# An antibody Fv against an S24 family peptidase

The target is an S24 family peptidase from an Alphaproteobacteria bacterium, and the sequence used may be a single domain of it.

Target: MTGTEPIPVRSAARGGGDQEMFLEDGPIGYTPRPSNLNGVRGAYAIYMIGDSMEPRYQQGWLLHVNPFKPAIRGRDVVVYKKDKAALIKQFVGWERDALVLRQLNPARELKIPREEVAEVHLVVGVDQEG

Starting Fv: VH: QVQLVQSGAEVKKPGSSVKVSCKASGGSFSSSAIGWVRQAPGQGLEWMGVILVFFGLTDYPQRFQGRVTITADESTATAYMELRSLRSDDTAVYYCARNDEELLDPFLYAYWGQGTLVTVSS VL: DIQMTQSPSSLSASVGDRVTITCRASDMDEDFLNWYQHKPGEAPKLLIYSASSLQTGVPSRFSGSGSGTDFTLTINNLQPEDFATYYCQQDEDTPVSFGGGTKVEIK

The predicted pose of the binder on its target:
């Protein structure tokens, strides 16, 4: 059975600046697969930590993530850095040598040096009940 | 400058397996997506799957699920594609491809290996 | 899964001609559509990404257009080195899929 099983819930601990998270080992549970992730074997869920995307996402809401979709301007992403830090922000685009992101609270742009970025995964849904 | 160099041609019997290597140089291997694409004689390009190297996440078309395994070894900057239970219609040139360095679109294949001919015959 | 239908499957043209190749997606919302050139004995080469963006180093006689489900590759002023097979490819959803290819033969 491929792509129909529950998706793993990944856990992270708050740390670092810019409301970064650091992923913990292994999933902490499983959640029902949303229909827009059917067939996506690497799909996962992750809890929103911190308030930087309020009011769009509250802390403790469960975000659904597709690692196999490209980042789309104006959509939200989970950005993983090579040091294993992660951020959840709105994708703005690329400048010369930086990934440009936006947070909602406080509203501001952030720039991550391109060389620090490992992967960028697309947020494709949210579950308020966790 | 990113370059991808693949292992040499192979001749295999039906029912066996093949593992093609793809050694990368230049760019950042750890933040790359490596895809595999094949072309059978007289046919078009067929996507076989991808690995997102940093987390080792893989995805494959349903028709290859269970027969193909894509892996990566960061210490040698080498990706591998293993195809099992070979059939004569698996005869093809197999390419590895890497995503563009300027955009993190995992399927924008800006860099390609030279291709590896795998011939499956009884 | 997104199916890509490419037409024509082959065509013959003269040097200097304008050639148009079409690609239709069964279902797409974004313009993540790329074009590749594949010559015998060589690896594929990326020409156009995101429907209309020209890859670095690709001659400006190549252009892409379209959105949604209908996309076009245009080659103006066809040159002898443009003999090749051309493929569209969507990268909006996995599994990634290619069109069936268009073989361009120079008269």
């Amino acid at each position: 059975m491929t792509g129909t099983e529950p998706i793993p819930v990944r856990s992270a601990a708050r740390g670092g600046g810019d409301q970064e998270m650091f992923l913990e080992d292994g999933p902490i549970g499983y959640t029902p697969r949303p229909s827009n992730l059917n067939g996506v074997r690497g799909a996962y869920a992750i809890y929103m930590i911190g308030d930087s995307m309020e009011p769009r996402y509250q802390q403790g809401w469960l975000l659904h993530v597709n690692p196999f979709k490209p980042a789309i301007r104006g959509r939200d992403v989970v950005v993983y850095k090579k040091d294993k830090a992660a951020l959840i922000k709105q994708f703005v685009g690329w400048e010369r040598d930086a990934l440009v992101l936006r947070q909602l609270n406080p509203a501001r742009e952030l720039k991550i040096p391109r060389e620090e970025v490992a992967e960028v995964h697309l947020v494709v849904g949210v579950d308020q009940e966790g | 400058q990113v370059q991808l160099v693949q292992s040499g041609a192979e001749v295999k019997k039906p029912g066996s397996s093949v593992k093609v290597s793809c050694k990368a140089s230049g760019g950042s291997f750890s933040s790359s997506a490596i895809g595999w694409v094949r072309q059978a004689p007289g046919q078009g390009l067929e996507w076989m799957g991808v690995i997102l190297v940093f987390f080792g996440l893989t995805d494959y078309p349903q028709r290859f699920q269970g027969r193909v395994t894509i892996t990566a070894d960061e210490s040698t900057a080498t990706a591998y594609m293993e195809l099992r239970s070979l059939r004569s219609d698996d005869t093809a040139v197999y390419y590895c491809a890497r995503n563009d360095e300027e955009l993190l679109d995992p399927f924008l294949y800006a860099y390609w290996g030279q291709g590896t001919l795998v011939t499956v015959s009884s | 899964d997104i199916q890509m239908t490419q037409s024509p499957s082959s065509l013959s043209a003269s040097v200097g001609d304008r050639v148009t190749i079409t690609c239709r997606a069964s279902d797409m919302d974004e313009d993540f559509l790329n074009w590749y050139q594949h010559k015998p004995g060589e690896a594929p080469k990326l020409l156009i990404y995101s429907a209309s963006s020209l890859q670095t180093g690709v001659p400006s006689r190549f252009s892409g257009s379209g959105s949604g489900t209908d996309f076009t590759l245009t080659i103006n002023n066809l040159q002898p080195e443009d003999f090749a097979t051309y493929y569209c490819q969507q990268d909006e959803d996995t599994p990634v899929s290619f069109g069936g290819g268009t073989k361009v033969e120079i008269k």

The site combines a loop running from Pro67 to Ile72, a smaller loop around Arg41, and a largely strand-built surface bearing Tyr80, Trp94, Ala118 and Glu119, with Arg114 on a helix. Antibody residues are labelled VH or VL and numbered sequentially along each chain; all others belong to the target. Every structure and binding effect described here is computed, and none has been measured.

## The heavy-chain loops

Step 1 makes VH L52I, F54R and L104F, which together are predicted to weaken binding greatly. In the starting design, VH Leu52 rests against Pro67 and Phe68, and VH Leu104 against Trp94 and Val117. VH Phe54 lies among Lys82, Lys84, Ala118 and Glu119, hydrogen-bonding to Glu119 through its backbone. Arginine could be unwelcome beside the lysines, but the variant cannot be placed reliably, so the cause stays open.

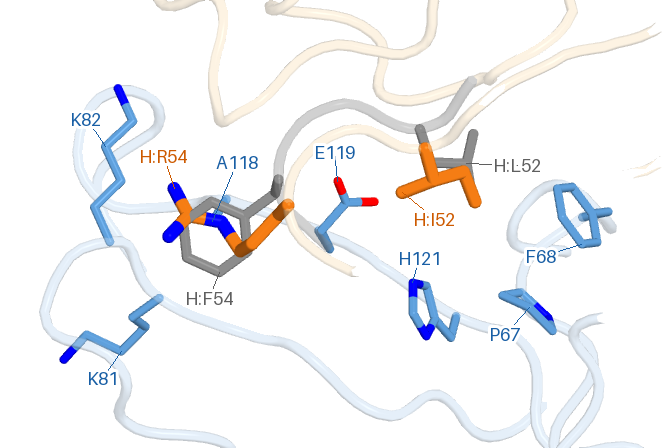
VH F54R and L52I near Phe68, Lys82 and Glu119, with old side chains in gray, new ones in orange and target residues in blue. Here and below, any dashes link polar atoms that lie close in one sampled model; some don't hold up in repeat predictions, and the text doesn't count them.

With VH L52P, L57F and D59Y in step 2, computed binding falls sharply. The original residues all meet Pro67 or Phe68. Proline may distort CDR-H2 and the larger rings may crowd it, though no dependable model emerges to show this.

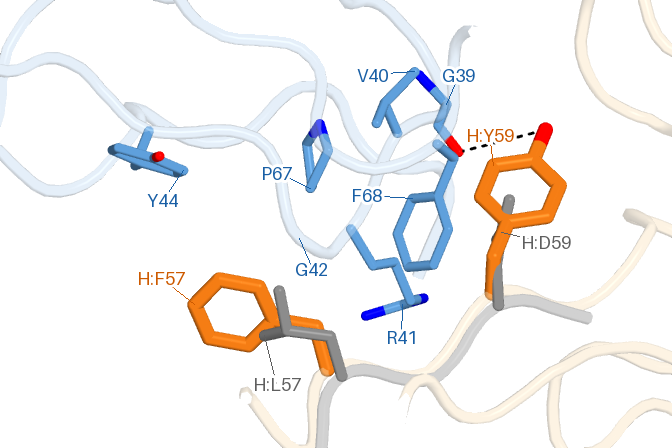
VH L57F and D59Y near Arg41, Tyr44, Pro67 and Phe68.

## The Lys69 loop and the Lys82 edge

Step 3 combines VH S31E with VL E92M, D93W and T94Y, and the modelled interaction gets much weaker. Beforehand, VH Ser31 touches Ala118 and VL Thr94 touches Phe68, while Lys69 forms a hydrogen bond with the VL Glu92 backbone and a salt bridge with VL Asp93. Tryptophan cannot supply that charge pair, a plausible cost, but the variant's binding geometry is again uncertain.

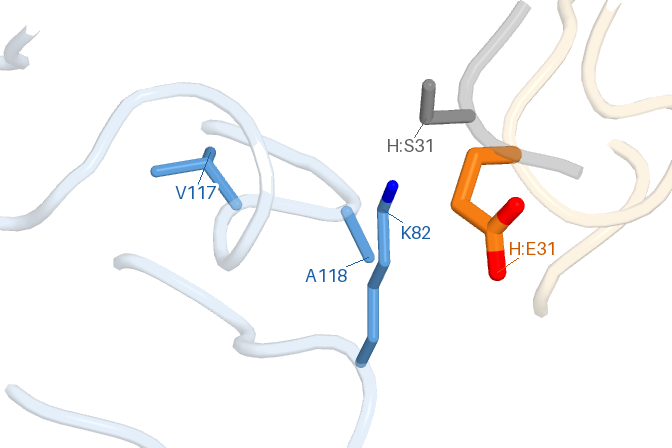
VH S31E near Lys82, Val117 and Ala118.

VL E92Y alone, in step 4, is predicted to be neutral. The backbone bond to Lys69 survives and the tyrosine adds contact with that lysine, while VL Glu30 loses touch with Ile72. Gain and loss may cancel, and the change is not kept.

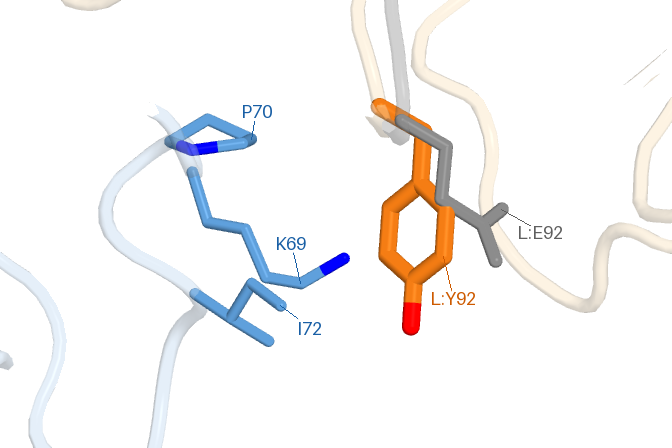
VL E92Y beside Lys69, Pro70 and Ile72.

Step 5 introduces VH F54H, F55W and D105Y, a set predicted to be strongly deleterious. VH His54 keeps Ala118 and Glu119 but gives up Lys82 and Lys84. VH Trp55 extends the phenylalanine's contacts with Leu23, Tyr80 and His121 to Arg10, and VH Tyr105 settles against Pro70, which the aspartate only grazed. The shrunken footprint at VH 54 is one possible reason why the added contacts do not pay off.

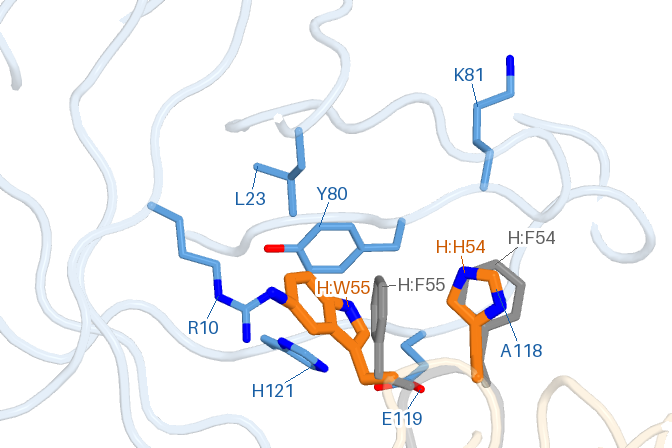
VH F55W and F54H among Arg10, Leu23, Tyr80, Glu119 and His121.

In step 6, VH S30I leaves computed binding about where it was. Isoleucine reaches Lys82, whereas serine has no lasting partner. Touching a flexible lysine may be worth little, and the starting Fv remains the best design so far.

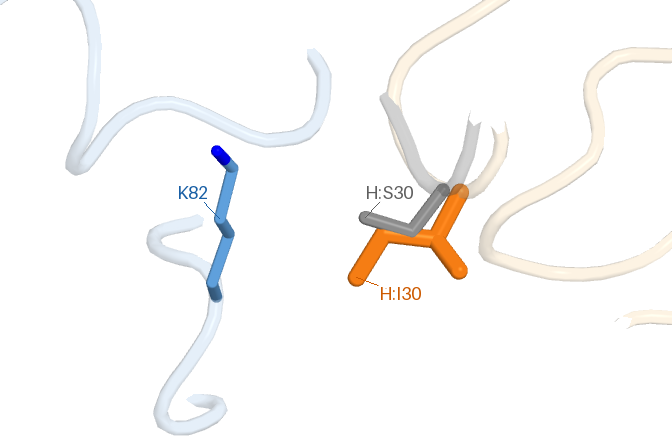
VH S30I next to Lys82.

## CDR-H3 and its neighbors

Step 7 brings VH F54Y, E102K and P106W together with VL E30I, and computed binding goes down steeply. VH Tyr54 hydrogen-bonds to the Lys81 backbone but, like histidine, loses Lys82 and Lys84. VH Lys102 keeps the backbone bond to Arg114 while placing like charges close together. VH Trp106 newly engages Pro67, Phe68 and Glu119. Meanwhile VL 30 and VL Phe32 both lose Ile72, VH Leu104 loses Val117, and the VL Glu92 bond to Lys69 breaks. Such scattered losses suggest that the Fv sits differently, perhaps displaced by the tryptophan.

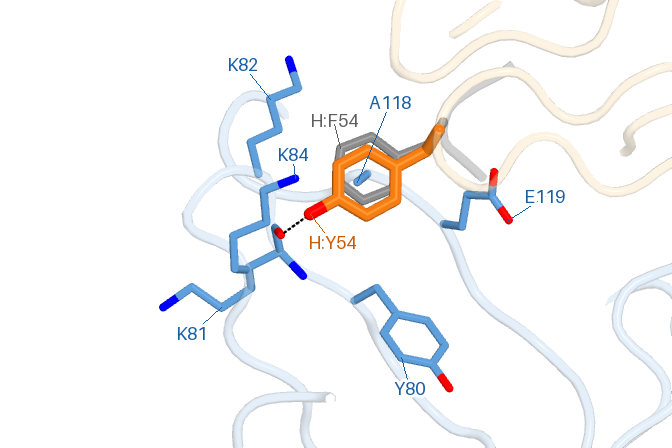
VH F54Y among Tyr80, Lys81, Lys82, Lys84 and Glu119.

VH L52G, L103T and D105N, in step 8, are predicted to strengthen binding. Glycine surrenders the leucine's contacts with Pro67 and Phe68, but VH Leu57 and Pro106 now meet Phe68, and VH Tyr60 meets Arg41. VH Thr103 makes a backbone hydrogen bond to Trp94, which the leucine only brushed, and VH Asn105 lies more firmly against Pro70. Removing bulk may let the loops settle closer, although no single change can be credited. All three are carried forward.

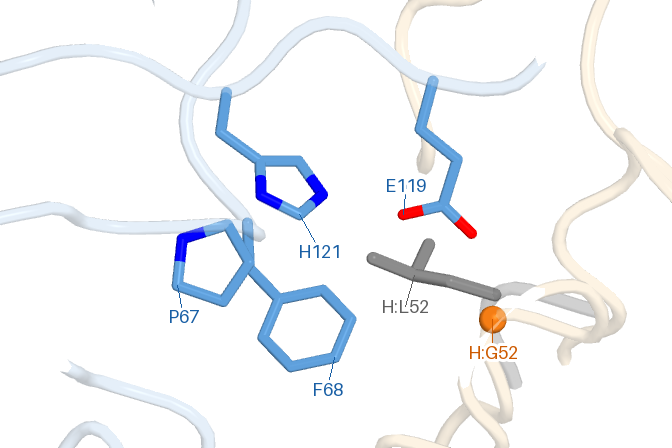
VH L52G near Pro67, Phe68, Glu119 and His121.

## Around Phe68 and Pro70

Step 9 makes VL E92L, and the modelled interaction gets stronger. The backbone bond to Lys69 persists, and leucine adds contact with Pro70. A nonpolar side chain suits the proline ring, which probably explains the gain; tyrosine in step 4 lay against Lys69 instead. Leucine joins the best design so far.

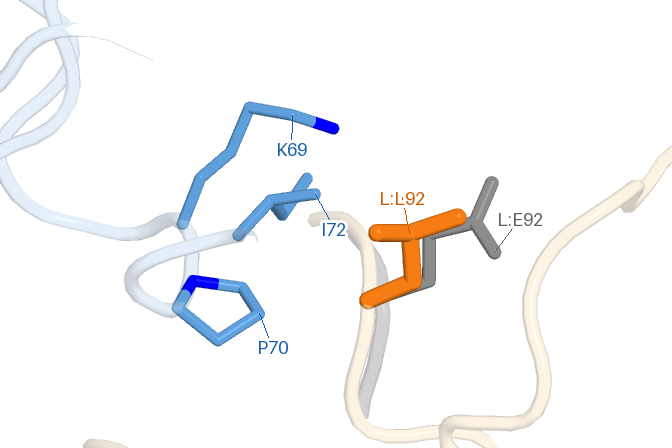
VL E92L beside Lys69, Pro70 and Ile72.

In step 10, VH V50W, T58Y and F107L with VL D91V are predicted to weaken binding severely. VH Trp50 still touches Phe68, but VH Leu107 scarcely reaches that ring, which the phenylalanine lay against. VH Tyr58 trades the threonine's hydrogen bond to Arg41 for simple contact, and VH Tyr60 loses Arg41, although VH Gln65 gains a bond to it and VL Thr94 gains contact with Phe68. VL 91 stays marginal to Pro70. Disturbance around Arg41 or Phe68 could account for the drop.

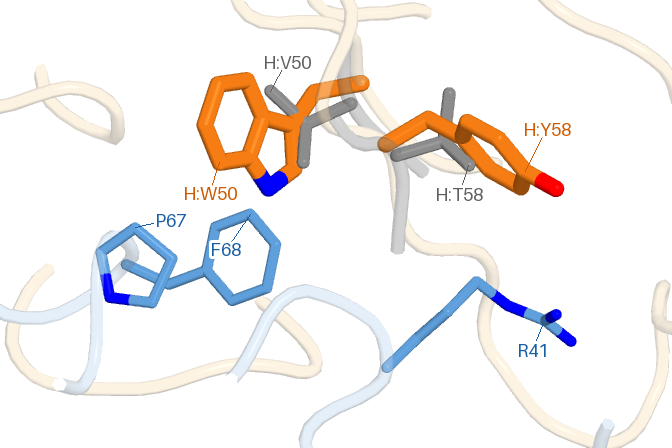
VH T58Y and V50W near Arg41, Pro67 and Phe68.

Step 11, VH D100S, has no appreciable effect on computed binding and is not retained. Neither residue steadily touches the target. Indirectly, VH Glu101 gains a backbone bond to Arg114, while VH Pro106 loses Phe68 and VL Leu92 its bond to Lys69, shifts that apparently balance.

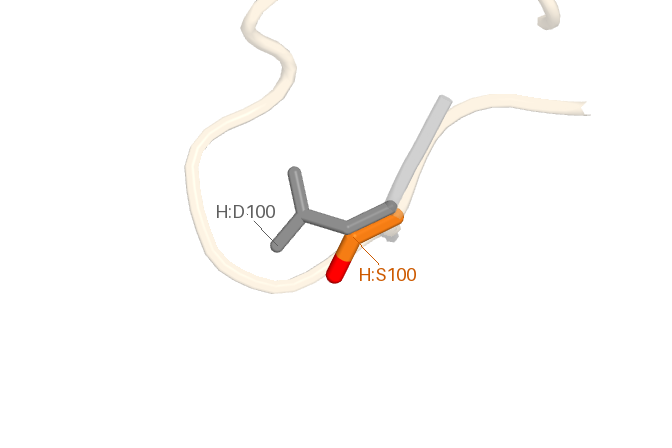
VH D100S, with no target residue close enough to be drawn.

## The Tyr80 and Ala118 surface

Step 12 makes VH F55Y, T103L and N105T with VL L92E, and the modelled interaction becomes far weaker. VH Tyr55 keeps Leu23 and Tyr80 but loses Arg10 and His121. VH Leu103 retains the backbone bond to Trp94 and adds contact there, so that bond does not require threonine. VH Thr105 and VL Glu92 both retreat from Pro70. Since the VL change reverses step 9, poorer coverage of the proline is a likely contributor.

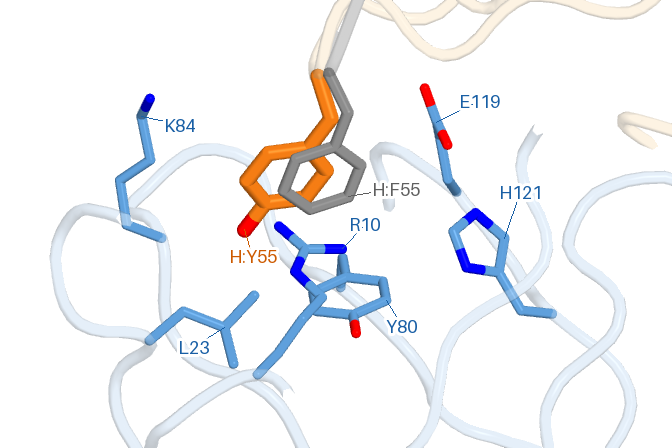
VH F55Y among Arg10, Leu23, Tyr80 and His121.

With VH F55L and F107N plus VL D91G and L92Y in step 13, computed binding goes up. VH Leu55 keeps only Tyr80, but VH Phe54 gains Tyr80 and a backbone bond to Glu119, and VH Leu57 reaches Tyr44. VH Asn107 replaces ring contact with a hydrogen bond to the Phe68 backbone, something leucine did not offer in step 10. VL Gly91 stays peripheral, and VL Tyr92 only skims the loop, giving up the leucine's Pro70 contact and Lys69 bond. Closer seating of the heavy chain may outweigh these losses. All four changes are kept, their separate effects unknown.

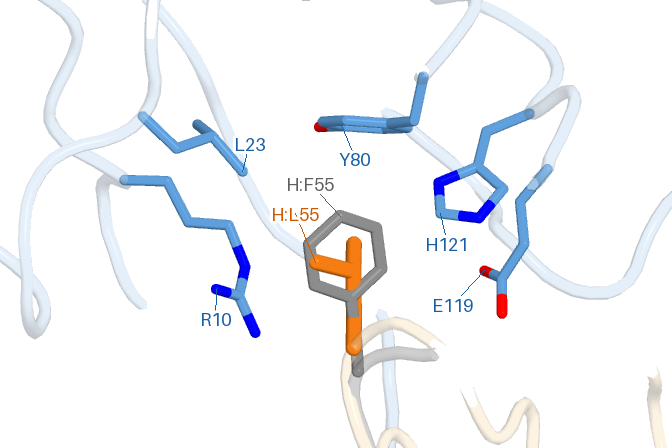
VH F55L near Leu23, Tyr80, Glu119 and His121.

Step 14 tries VH S31D and V53A with VL G91L, a combination predicted to be neutral. VH Asp31 keeps Ala118 and adds a salt bridge to Lys82, while VH 53 and VL 91 remain at the fringe. New hydrogen bonds link VH Leu55 to Glu119, VH Asn105 to Ala71 and VL Tyr92 to Lys69. The contacts do not explain the lack of gain, and the changes are dropped.

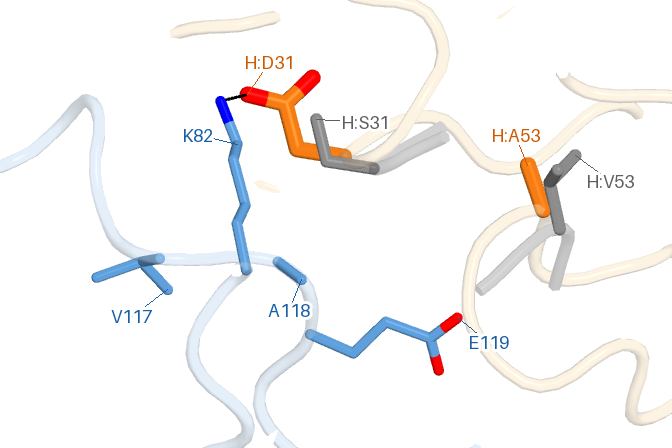
VH S31D and V53A near Lys82, Ala118 and Glu119.

## The interface as a whole

The best design overall comes from step 13 and is predicted to bind far more strongly than the start, with a confidently modelled interface. It carries VH L52G, F55L, L103T, D105N and F107N, and VL D91G and E92Y.

Final Fv: VH: QVQLVQSGAEVKKPGSSVKVSCKASGGSFSSSAIGWVRQAPGQGLEWMGVIGVFLGLTDYPQRFQGRVTITADESTATAYMELRSLRSDDTAVYYCARNDEETLNPNLYAYWGQGTLVTVSS VL: DIQMTQSPSSLSASVGDRVTITCRASDMDEDFLNWYQHKPGEAPKLLIYSASSLQTGVPSRFSGSGSGTDFTLTINNLQPEDFATYYCQQGYDTPVSFGGGTKVEIK

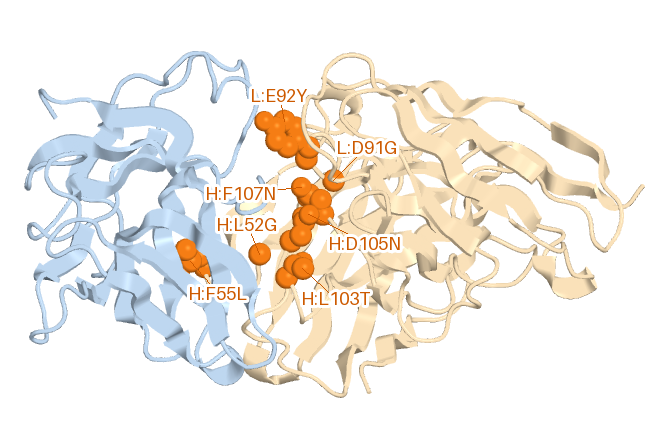
The final complex, with the target in pale blue, the Fv in pale orange and side chains that differ from the start as orange spheres.

The predictions favor a binder that surrounds Phe68 with modest side chains, here VH Val50, Leu57 and Pro106 and VL Thr94, and offers its backbone a polar partner such as VH Asn107. Pro70 and Ile72 take nonpolar cover from VL Phe32, and Lys69 pairs with an acid at VL 93. Leucine at VL 92 is the only change predicted to help by itself, though tyrosine serves in the final combination.

On the heavy chain, the models favor phenylalanine at 54, spanning Tyr80, the nearby lysines and Glu119, with glycine at 52 and leucine at 55. VH Thr58 and Asp59 hydrogen-bond to the Arg41 loop, while VH 101 to 103 bond through their backbone to Arg114 and Trp94, and VH Leu104 covers Trp94 and Val117.

They disfavor sets of changes that replace VH Phe54 or introduce larger aromatic rings into CDR-H2 and CDR-H3, although none of these was tested singly. Extra contacts with Lys82 bring no computed gain, and the heavy chain appears to benefit more from close fit than from added bulk.